# Swapping residues in an antibody against a tRNA-binding domain

The surface this antibody covered was a patchwork of loops and strands, with lysines and arginines standing among small and nonpolar residues. It belonged to the tRNA-binding domain of methionine--tRNA ligase from Chromohalobacter salexigens.

Target sequence: DFAKLDLRIVRIAKAEYVEGAKKLLKLTLDLGGETRTVFSGIRAVYAPEALEGRLTVMVANLAPRKMRFGVSEGMVLAAGDKEGGIYLLSPDNGAEPGQRVS

Starting antibody Fv: VH: EVQLVESGGGLVQPGGSLRLSCAASGFTLSKSDMNWVRQAPGKGLEWVGEIEPAVNGGTTHYAESVKGRFTISRDDSKNSLYLQMNSLKTEDTAVYYCAREKYYFVWGFWSSGAFDPWGQGTTVTVSS VL: DIVMTQTPLSLSVTPGQPASISCKSSQSNEYEEDLQDRNWVLQKPGQSPQRLIYEVSNRFSGVPDRFSGSGSGTDFTLKISRVEAEDVGVYYCMQDFLPVTFGQGTKLEIK

Backbone model:
Amino acid sequence: DFAKLDLRIVRIAKAEYVEGAKKLLKLTLDLGGETRTVFSGIRAVYAPEALEGRLTVMVANLAPRKMRFGVSEGMVLAAGDKEGGIYLLSPDNGAEPGQRVS
Amino acid sequence: EVQLVESGGGLVQPGGSLRLSCAASGFTLSKSDMNWVRQAPGKGLEWVGEIEPAVNGGTTHYAESVKGRFTISRDDSKNSLYLQMNSLKTEDTAVYYCAREKYYFVWGFWSSGAFDPWGQGTTVTVSS
Amino acid sequence: DIVMTQTPLSLSVTPGQPASISCKSSQSNEYEEDLQDRNWVLQKPGQSPQRLIYEVSNRFSGVPDRFSGSGSGTDFTLKISRVEAEDVGVYYCMQDFLPVTFGQGTKLEIK
Repeated sequence: DFAKLDLRIVRIAKAEYVEGAKKLLKLTLDLGGETRTVFSGIRAVYAPEALEGRLTVMVANLAPRKMRFGVSEGMVLAAGDKEGGIYLLSPDNGAEPGQRVS
Repeated sequence: EVQLVESGGGLVQPGGSLRLSCAASGFTLSKSDMNWVRQAPGKGLEWVGEIEPAVNGGTTHYAESVKGRFTISRDDSKNSLYLQMNSLKTEDTAVYYCAREKYYFVWGFWSSGAFDPWGQGTTVTVSS
Repeated sequence: DIVMTQTPLSLSVTPGQPASISCKSSQSNEYEEDLQDRNWVLQKPGQSPQRLIYEVSNRFSGVPDRFSGSGSGTDFTLKISRVEAEDVGVYYCMQDFLPVTFGQGTKLEIK
């Protein structure tokens, strides 16, 4: 079942606010040869400036989701806590965009 | 314990001004999306406006019915939220609640926001 | 603005019987996210509002399991499997895209 997920290291090349959506950021993700646009519910915790350039983990093989604000081409992984904290995952030093997580 | 306590309500004439306060305890107010919601006598809930967390620049948003007349602000040193109400109208008569919007992370990156907690409310009566 | 329309606006229920409240949003399904930002709020008599359900179907801590939410697209439902006296009050659906909007409220009473 885990092998069915395509988990990749990606770099957040751009992060933007979404007009009218107080929970979302629009992320442009670099997968090491292609890019994806993803809408992520992390706005309340992360400013765009704190995200740009960071490496994180995405699920790369989800069907695109049509949203009011555009098409979301995947999902970044995050952990949450019961107090409303939202935490992106980051790899150790040496990881590069496009690497598969297994 | 997380609490919100509103104060500053009262009787005011049309055209007058009033400032509501909301004292927060048990959490850092500037890290939360904070909302004002009102309820006219015998009516339902109506959102008034919000102020975003400091990390998002503290941007404010307002319902059209109050835009230009009401201003939301906060004082981080007092962990308090304010609603400045100017040019009051009789239709502004209501109980005013402050509420923290707490985001709950759910599968698929999406946060679901819900107002938790709500304060006890403070009553504003605009009458001549 | 997204209009939230509740039905019924008033509901009188015998204790132990089920209750169902519908909420319909004005937003078109073609562009709606697979969204979970629809919430239910209860205001008991003489009290400030309190949370019940977030993300359509998730109960907040302390909410009895006789409450359940469901729905997709523009149609959402709150169900109470066995109404109890403590369930009286006004139920609101809400959504939190700007501007935040609430349904008109559904007053639940015990007959």

Antibody residues carry H: for the heavy chain or L: for the light chain, and target residues have no prefix. Numbering runs sequentially along each chain rather than following an antibody scheme. All structures and binding effects were computed, not measured. Each mutant was built on the best design so far, called the baseline, and compared with it.

## Leucine in place of H:Asp33 and H:Phe105, arginine in place of L:Glu30, proline in place of L:Tyr31

With these four swaps, predicted binding was essentially unaffected. H:Leu33 rested against Lys22, which the aspartate had only grazed, but H:Leu105 kept just Ile86 from a patch that had also included Ala78, Ala79 and Gly80. L:Pro31 traded Lys66 for Arg68, which L:Arg30 hardly reached. Gains and losses may have cancelled, and the baseline stayed.

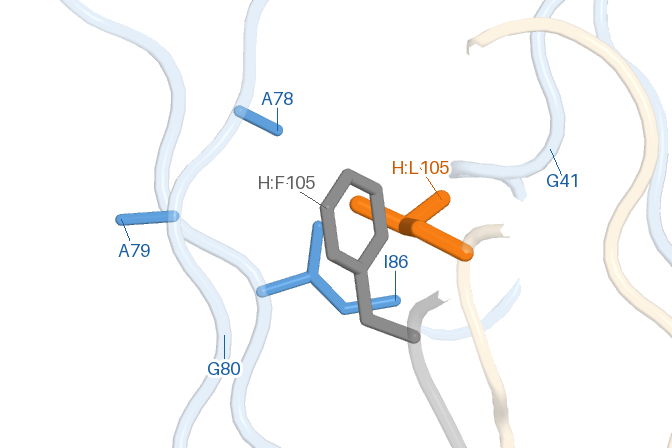
Leucine in place of H:Phe105 near Ala78, Gly80 and Ile86, with the old side chain gray, the new one orange and target residues blue. Throughout, dashed lines are the polar contacts of just the one model drawn; some don't hold up in repeat predictions, and the text doesn't count them.

## Glutamine in place of L:Glu33, methionine in place of L:Phe97

On this prediction, the pair left binding much as it was. L:Gln33 found Met67, while L:Met97 kept the phenylalanine's contact with Phe69 and added Arg68. Nearby, L:Asp34 formed a salt bridge with Arg68. The extra contacts brought no clear benefit, and neither swap was kept.

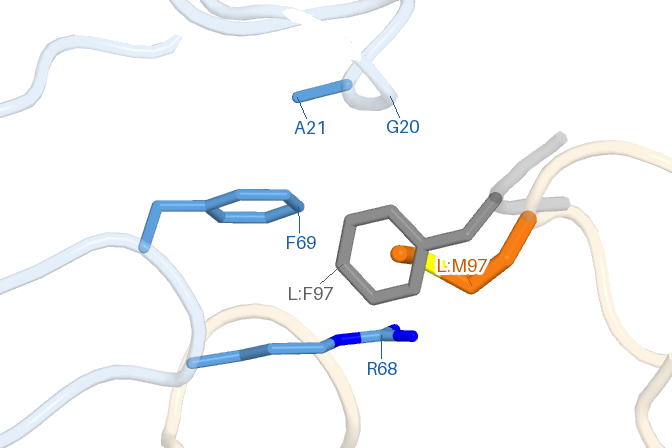
Methionine in place of L:Phe97, beside Arg68 and Phe69.

## Glycine in place of L:Phe97

The glycine mutant was predicted to bind more tightly than the baseline. The ring's contact with Phe69 disappeared, and the backbone of L:Gly97 hydrogen-bonded to Lys22. In the first light-chain binding loop, L:Glu32 gained a salt bridge with Arg65. Removing a bulky side chain may have given the loops room to settle, which methionine had not offered. This became the baseline.

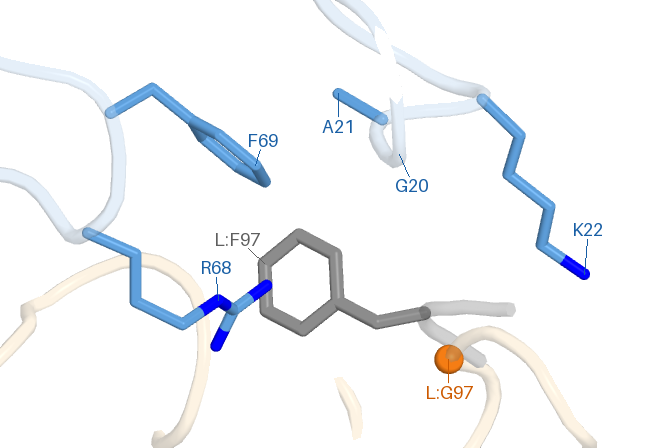
Glycine in place of L:Phe97, with Lys22, Arg68 and Phe69.

## Valine in place of H:Pro53, glutamate in place of H:Tyr103, tryptophan in place of L:Asp96, histidine in place of L:Leu98

These swaps made the modelled antibody less sticky toward the target, and they were dropped. No reliable bound structure emerged, so the new contacts were unknown. Previously, H:Pro53 and H:Tyr103 had leaned on Ala44, and L:Asp96 had formed salt bridges with Lys22 and Lys23. Losing that negative charge was one plausible cost.

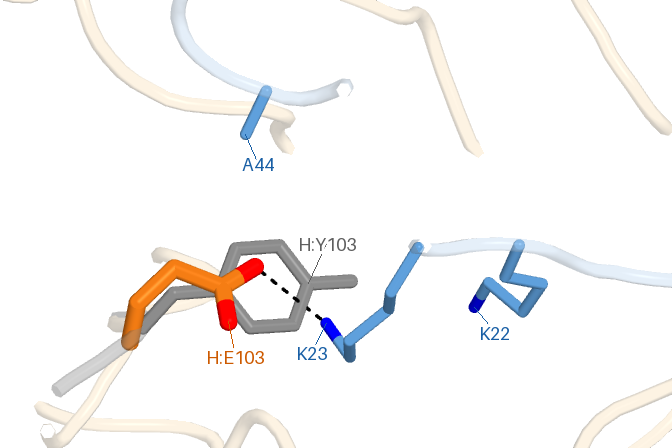
Glutamate in place of H:Tyr103, with Lys22, Lys23 and Ala44.

## Leucine in place of H:Asn56, arginine in place of H:Tyr103, tyrosine in place of H:Phe105, tryptophan in place of H:Phe109

According to the prediction, this mutant bound worse than the baseline. H:Tyr105 hydrogen-bonded to the Ala78 backbone but left Ile86, and H:Trp109 reached Phe39 and Ser40. H:Leu56 lacked the asparagine's hydrogen bond to the Arg43 backbone, and H:Arg103 lost touch with Lys23, perhaps through charge repulsion. No single swap could be blamed, and none was kept.

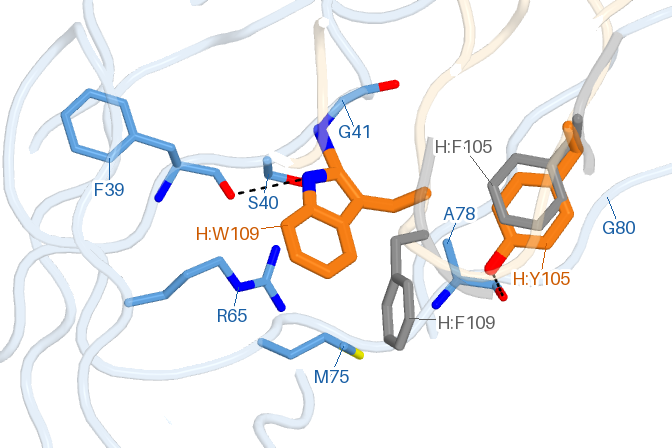
Tryptophan in place of H:Phe109 and tyrosine in place of H:Phe105 near Phe39, Met75 and Ala78, with the old binder overlaid on the new pose.

## Arginine in place of H:Glu50, leucine in place of H:Glu52, tryptophan in place of H:Phe105, tyrosine in place of H:Phe109

Computed affinity was lower than the baseline's, and the mutant was set aside. It could not be placed on the target with any certainty. H:Glu50 had paired with Lys22 and H:Glu52 with Arg43, so removing both acids may have hurt, although the larger rings could also have contributed.

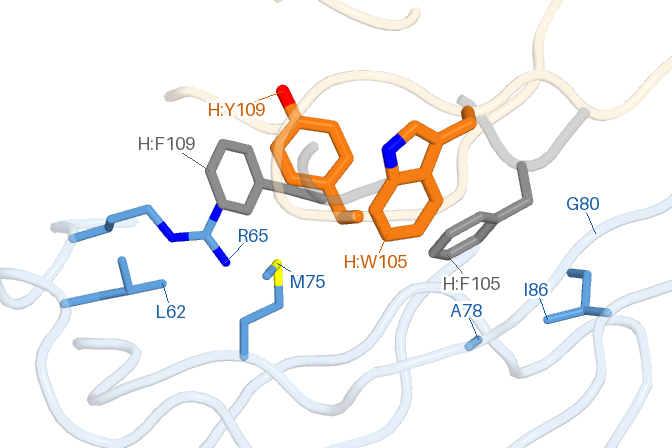
Tyrosine in place of H:Phe109 and tryptophan in place of H:Phe105, with Arg65, Met75, Ala78 and Ile86.

## Phenylalanine in place of H:Val55, glutamine in place of H:Gly113

Predicted binding suffered with this pair, and the baseline stood. H:Val55 had nestled against Val45, Tyr46 and Ala47, while H:Gly113 had just brushed Lys23. Both swaps added bulk, but without a trustworthy structure for the mutant, crowding remained a guess.

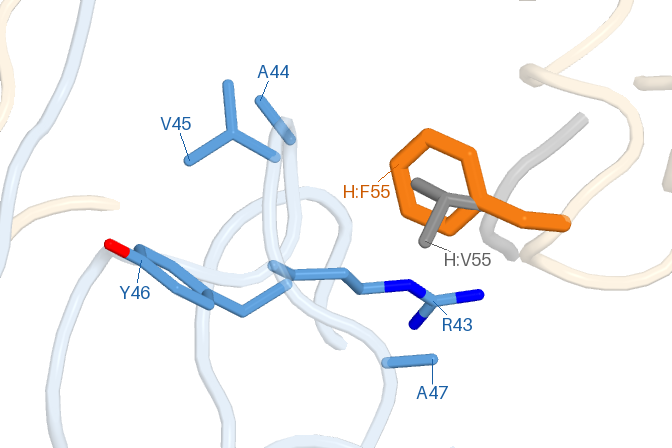
Phenylalanine in place of H:Val55, with Val45, Tyr46 and Ala47.

## Glycine in place of L:Asp34, glutamate in place of L:Leu35

On this prediction, the two swaps made binding stronger. L:Gly34 gave up a salt bridge with Arg68. Where L:Leu35 had made no lasting contact, L:Glu35 lay against Ala21, Lys22, Lys23, Leu24 and Phe69, hydrogen-bonding to the backbone of Lys22, Lys23 and Leu24.

A carboxylate can accept hydrogen bonds from consecutive backbone NH groups, which probably suited this target loop. The flexible glycine next door may have helped it get there. Both swaps entered the baseline.

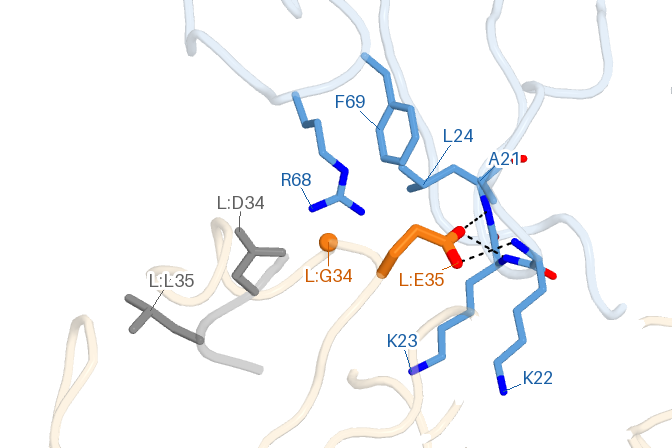
Glutamate in place of L:Leu35 and glycine in place of L:Asp34 near Ala21 through Leu24, with the old binder overlaid on the new pose.

## Tryptophan in place of H:Tyr103, leucine in place of H:Phe105

This mutant was expected to bind about as tightly as the baseline. H:Trp103 met Lys23 and Ala44 just as the tyrosine had, suggesting that another aromatic ring could do the same job. H:Leu105 touched Ala79 where the phenylalanine had touched Gly80. Neither swap was carried forward.

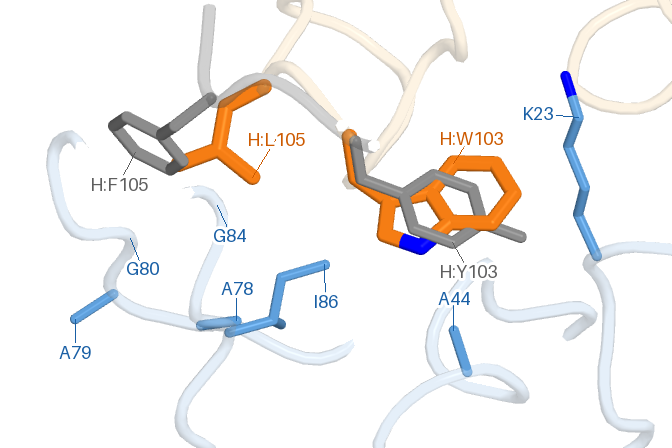
Tryptophan in place of H:Tyr103 and leucine in place of H:Phe105, with Lys23, Ala44, Ala79 and Gly80.

## Tryptophan in place of L:Glu35

This lone swap made the modelled antibody far less sticky. L:Trp35 found no stable partner, and the glutamate's hydrogen bonds to Lys22, Lys23 and Leu24 vanished. With nothing else swapped, the result showed how much this position mattered: a large ring apparently could not stand in for the carboxylate. The glutamate stayed.

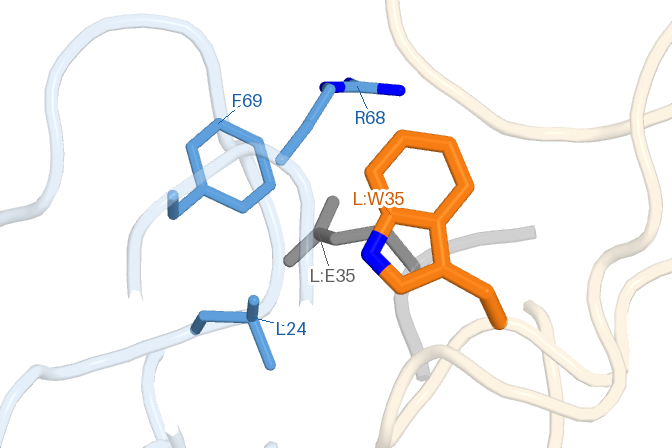
Tryptophan in place of L:Glu35 near Leu24, Arg68 and Phe69, with the old binder overlaid on the new pose.

## Isoleucine in place of H:Val55, leucine in place of L:Glu30

The prediction had this mutant binding worse than the baseline, so it was dropped. H:Ile55 kept the valine's contacts with Val45, Tyr46 and Ala47, and neither L:Glu30 nor L:Leu30 held on to the target. Those contacts did not explain the result, though elsewhere H:Glu101 lost a salt bridge with Lys23.

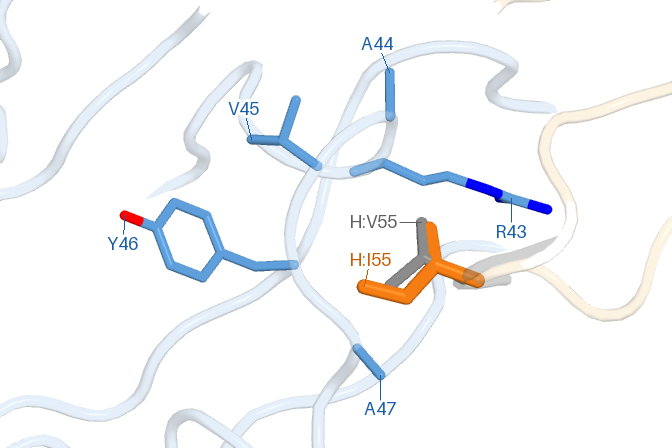
Isoleucine in place of H:Val55, beside Val45, Tyr46 and Ala47.

## Proline in place of H:Glu52, phenylalanine in place of L:Leu98

Computed affinity fell below the baseline's. H:Glu52 had touched Lys22 and formed a salt bridge with Arg43, and L:Leu98 had sat against Ala21 and Lys22. Neither replacement made steady contact with the target. Either loss could have mattered, and both swaps were discarded.

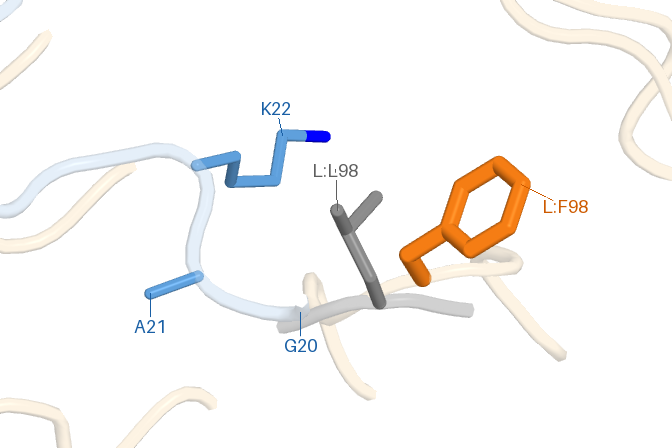
Phenylalanine in place of L:Leu98, with Gly20, Ala21 and Lys22.

## Valine in place of H:Trp110, tryptophan in place of L:Gly97

With these swaps, predicted binding weakened, and the baseline remained. H:Val110 kept Gly41 and Ile86 but no longer reached Ser40, Ile42 or Ala78. L:Trp97 pressed against Arg68 and Phe69, restoring bulk where its removal had helped earlier. That may have been the cost, but the two effects were not separated.

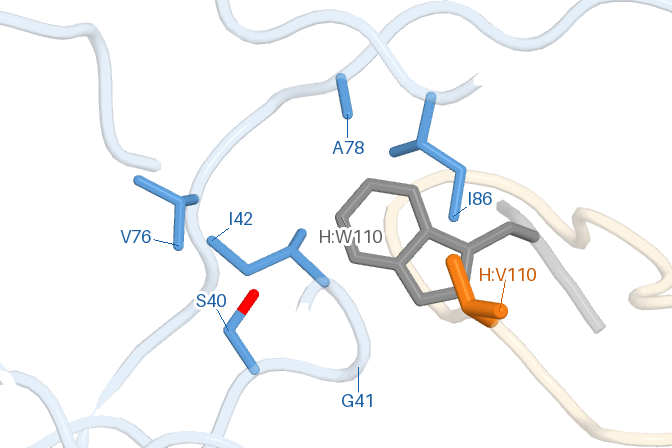
Valine in place of H:Trp110, with Ser40, Gly41, Ile42, Ala78 and Ile86.

## Phenylalanine in place of H:Tyr103, leucine in place of H:Trp110

On this prediction, the pair strengthened binding, and both swaps joined the baseline. H:Phe103 held Lys23 and Ala44 without the tyrosine's hydroxyl. H:Leu110 gave up the tryptophan's broad contact and only skimmed Leu24, Gly41 and Met67.

Its neighbours gained, however: H:Phe109 made a backbone-to-backbone hydrogen bond with Gly41, and H:Phe105 regained Ile86. The third heavy-chain loop may have found a better overall fit, though neither swap could claim that alone.

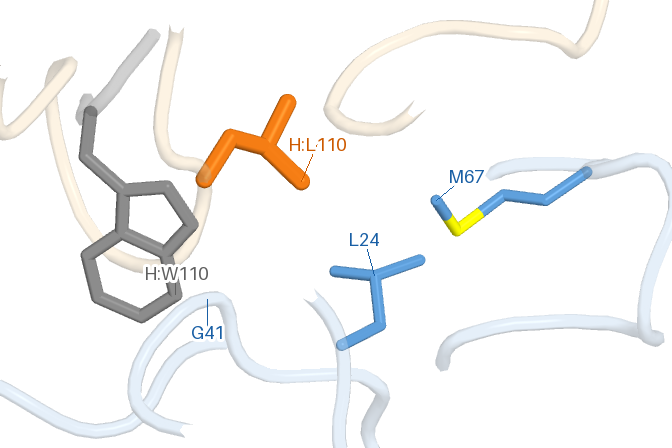
Leucine in place of H:Trp110 near Leu24, Gly41 and Met67, with the old binder overlaid on the new pose.

## Threonine in place of H:Phe103, leucine in place of L:Glu35

This mutant was predicted to bind far less tightly than the baseline and was not kept. H:Thr103 left Lys23 and Ala44 for Ile86. L:Leu35, whose side chain cannot hydrogen-bond, lost the glutamate's whole grip on the target. Given the earlier result with L:Trp35, that was the likelier cause, although losing the ring may have added to it.

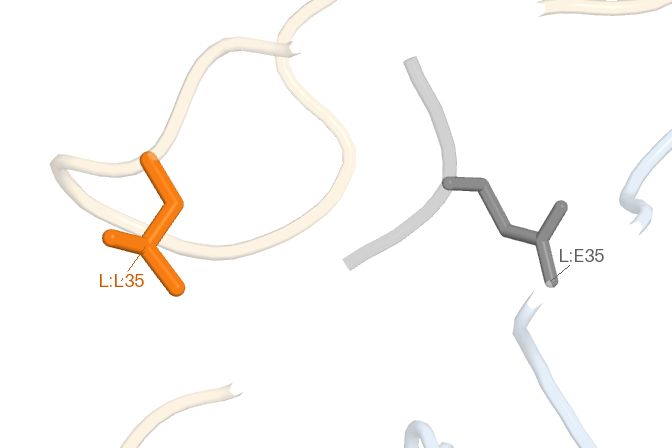
Leucine in place of L:Glu35, with the old binder overlaid on the new pose and no target residue close enough to draw.

## Isoleucine in place of H:Val55, histidine in place of H:Asn56, glycine in place of H:Phe109, alanine in place of L:Gln36

According to the prediction, this mutant bound better than the baseline, and all four swaps were kept. H:His56 preserved the hydrogen bond to the Arg43 backbone and added one to Tyr17. H:Gly109 shed the ring's contacts with Arg65 and Met75 but retained the backbone bond to Gly41. H:Ile55 still met Val45 and Tyr46, while L:Ala36, like the glutamine before it, had no steady partner.

Elsewhere, H:Glu50 lost its salt bridge with Lys22. The histidine's new bond was a plausible source of the gain, but the credit belonged to the set.

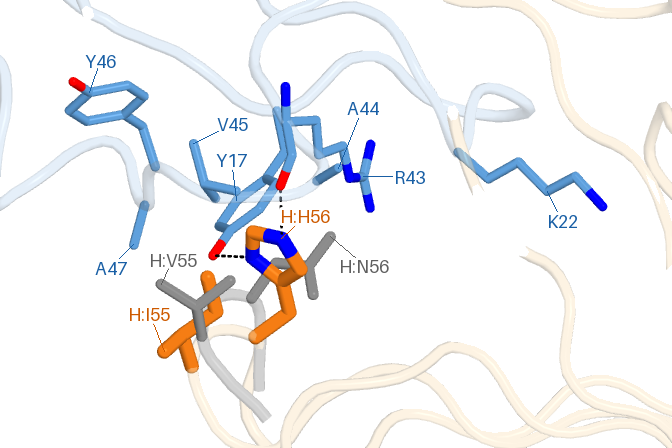
Isoleucine in place of H:Val55 and histidine in place of H:Asn56, with Tyr17, Arg43, Val45 and Tyr46.

## The final design

That last mutant was the best overall, with far better predicted binding than the start. It carried H:Ile55, H:His56, H:Phe103, H:Gly109, H:Leu110, L:Gly34, L:Glu35, L:Ala36 and L:Gly97.

Final sequence: VH: EVQLVESGGGLVQPGGSLRLSCAASGFTLSKSDMNWVRQAPGKGLEWVGEIEPAIHGGTTHYAESVKGRFTISRDDSKNSLYLQMNSLKTEDTAVYYCAREKFYFVWGGLSSGAFDPWGQGTTVTVSS VL: DIVMTQTPLSLSVTPGQPASISCKSSQSNEYEEGEADRNWVLQKPGQSPQRLIYEVSNRFSGVPDRFSGSGSGTDFTLKISRVEAEDVGVYYCMQDGLPVTFGQGTKLEIK

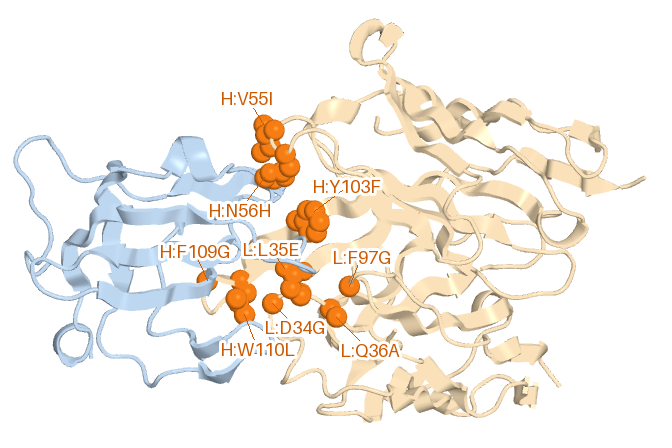
The whole final complex, with the target pale blue, the binder pale orange and side chains that differ from the start as orange spheres.

## What this target wanted from a binder

Above all, the predictions favored L:Glu35, a carboxylate set against the backbone of Lys22 through Leu24. They also favored acids facing the target's basic side chains: H:Glu101 at Lys22, L:Asp37 and L:Asp96 at Lys23, H:Glu52 at Arg43, L:Glu33 at Arg65 and L:Glu32 at Arg68.

The preferred design put an aromatic ring, H:Phe103, against Lys23 and Ala44. Nonpolar side chains sat at H:Phe105 by Ala78 and Ile86, H:Ile55 by Val45 and Tyr46, and L:Leu98 by Lys22. A hydrogen-bonding side chain, H:His56, served Tyr17 and Arg43. These preferences came from grouped swaps or contacts alone, so they were less certain.

Bigger was often no better: L:Gly97 beat phenylalanine, and H:Gly109 and H:Leu110 replaced large rings in improved mutants. The predictions argued against restoring bulk at L:Gly97, against combinations that stripped acids from the target's lysines and Arg43, and most strongly against trading L:Glu35 for a hydrophobic residue.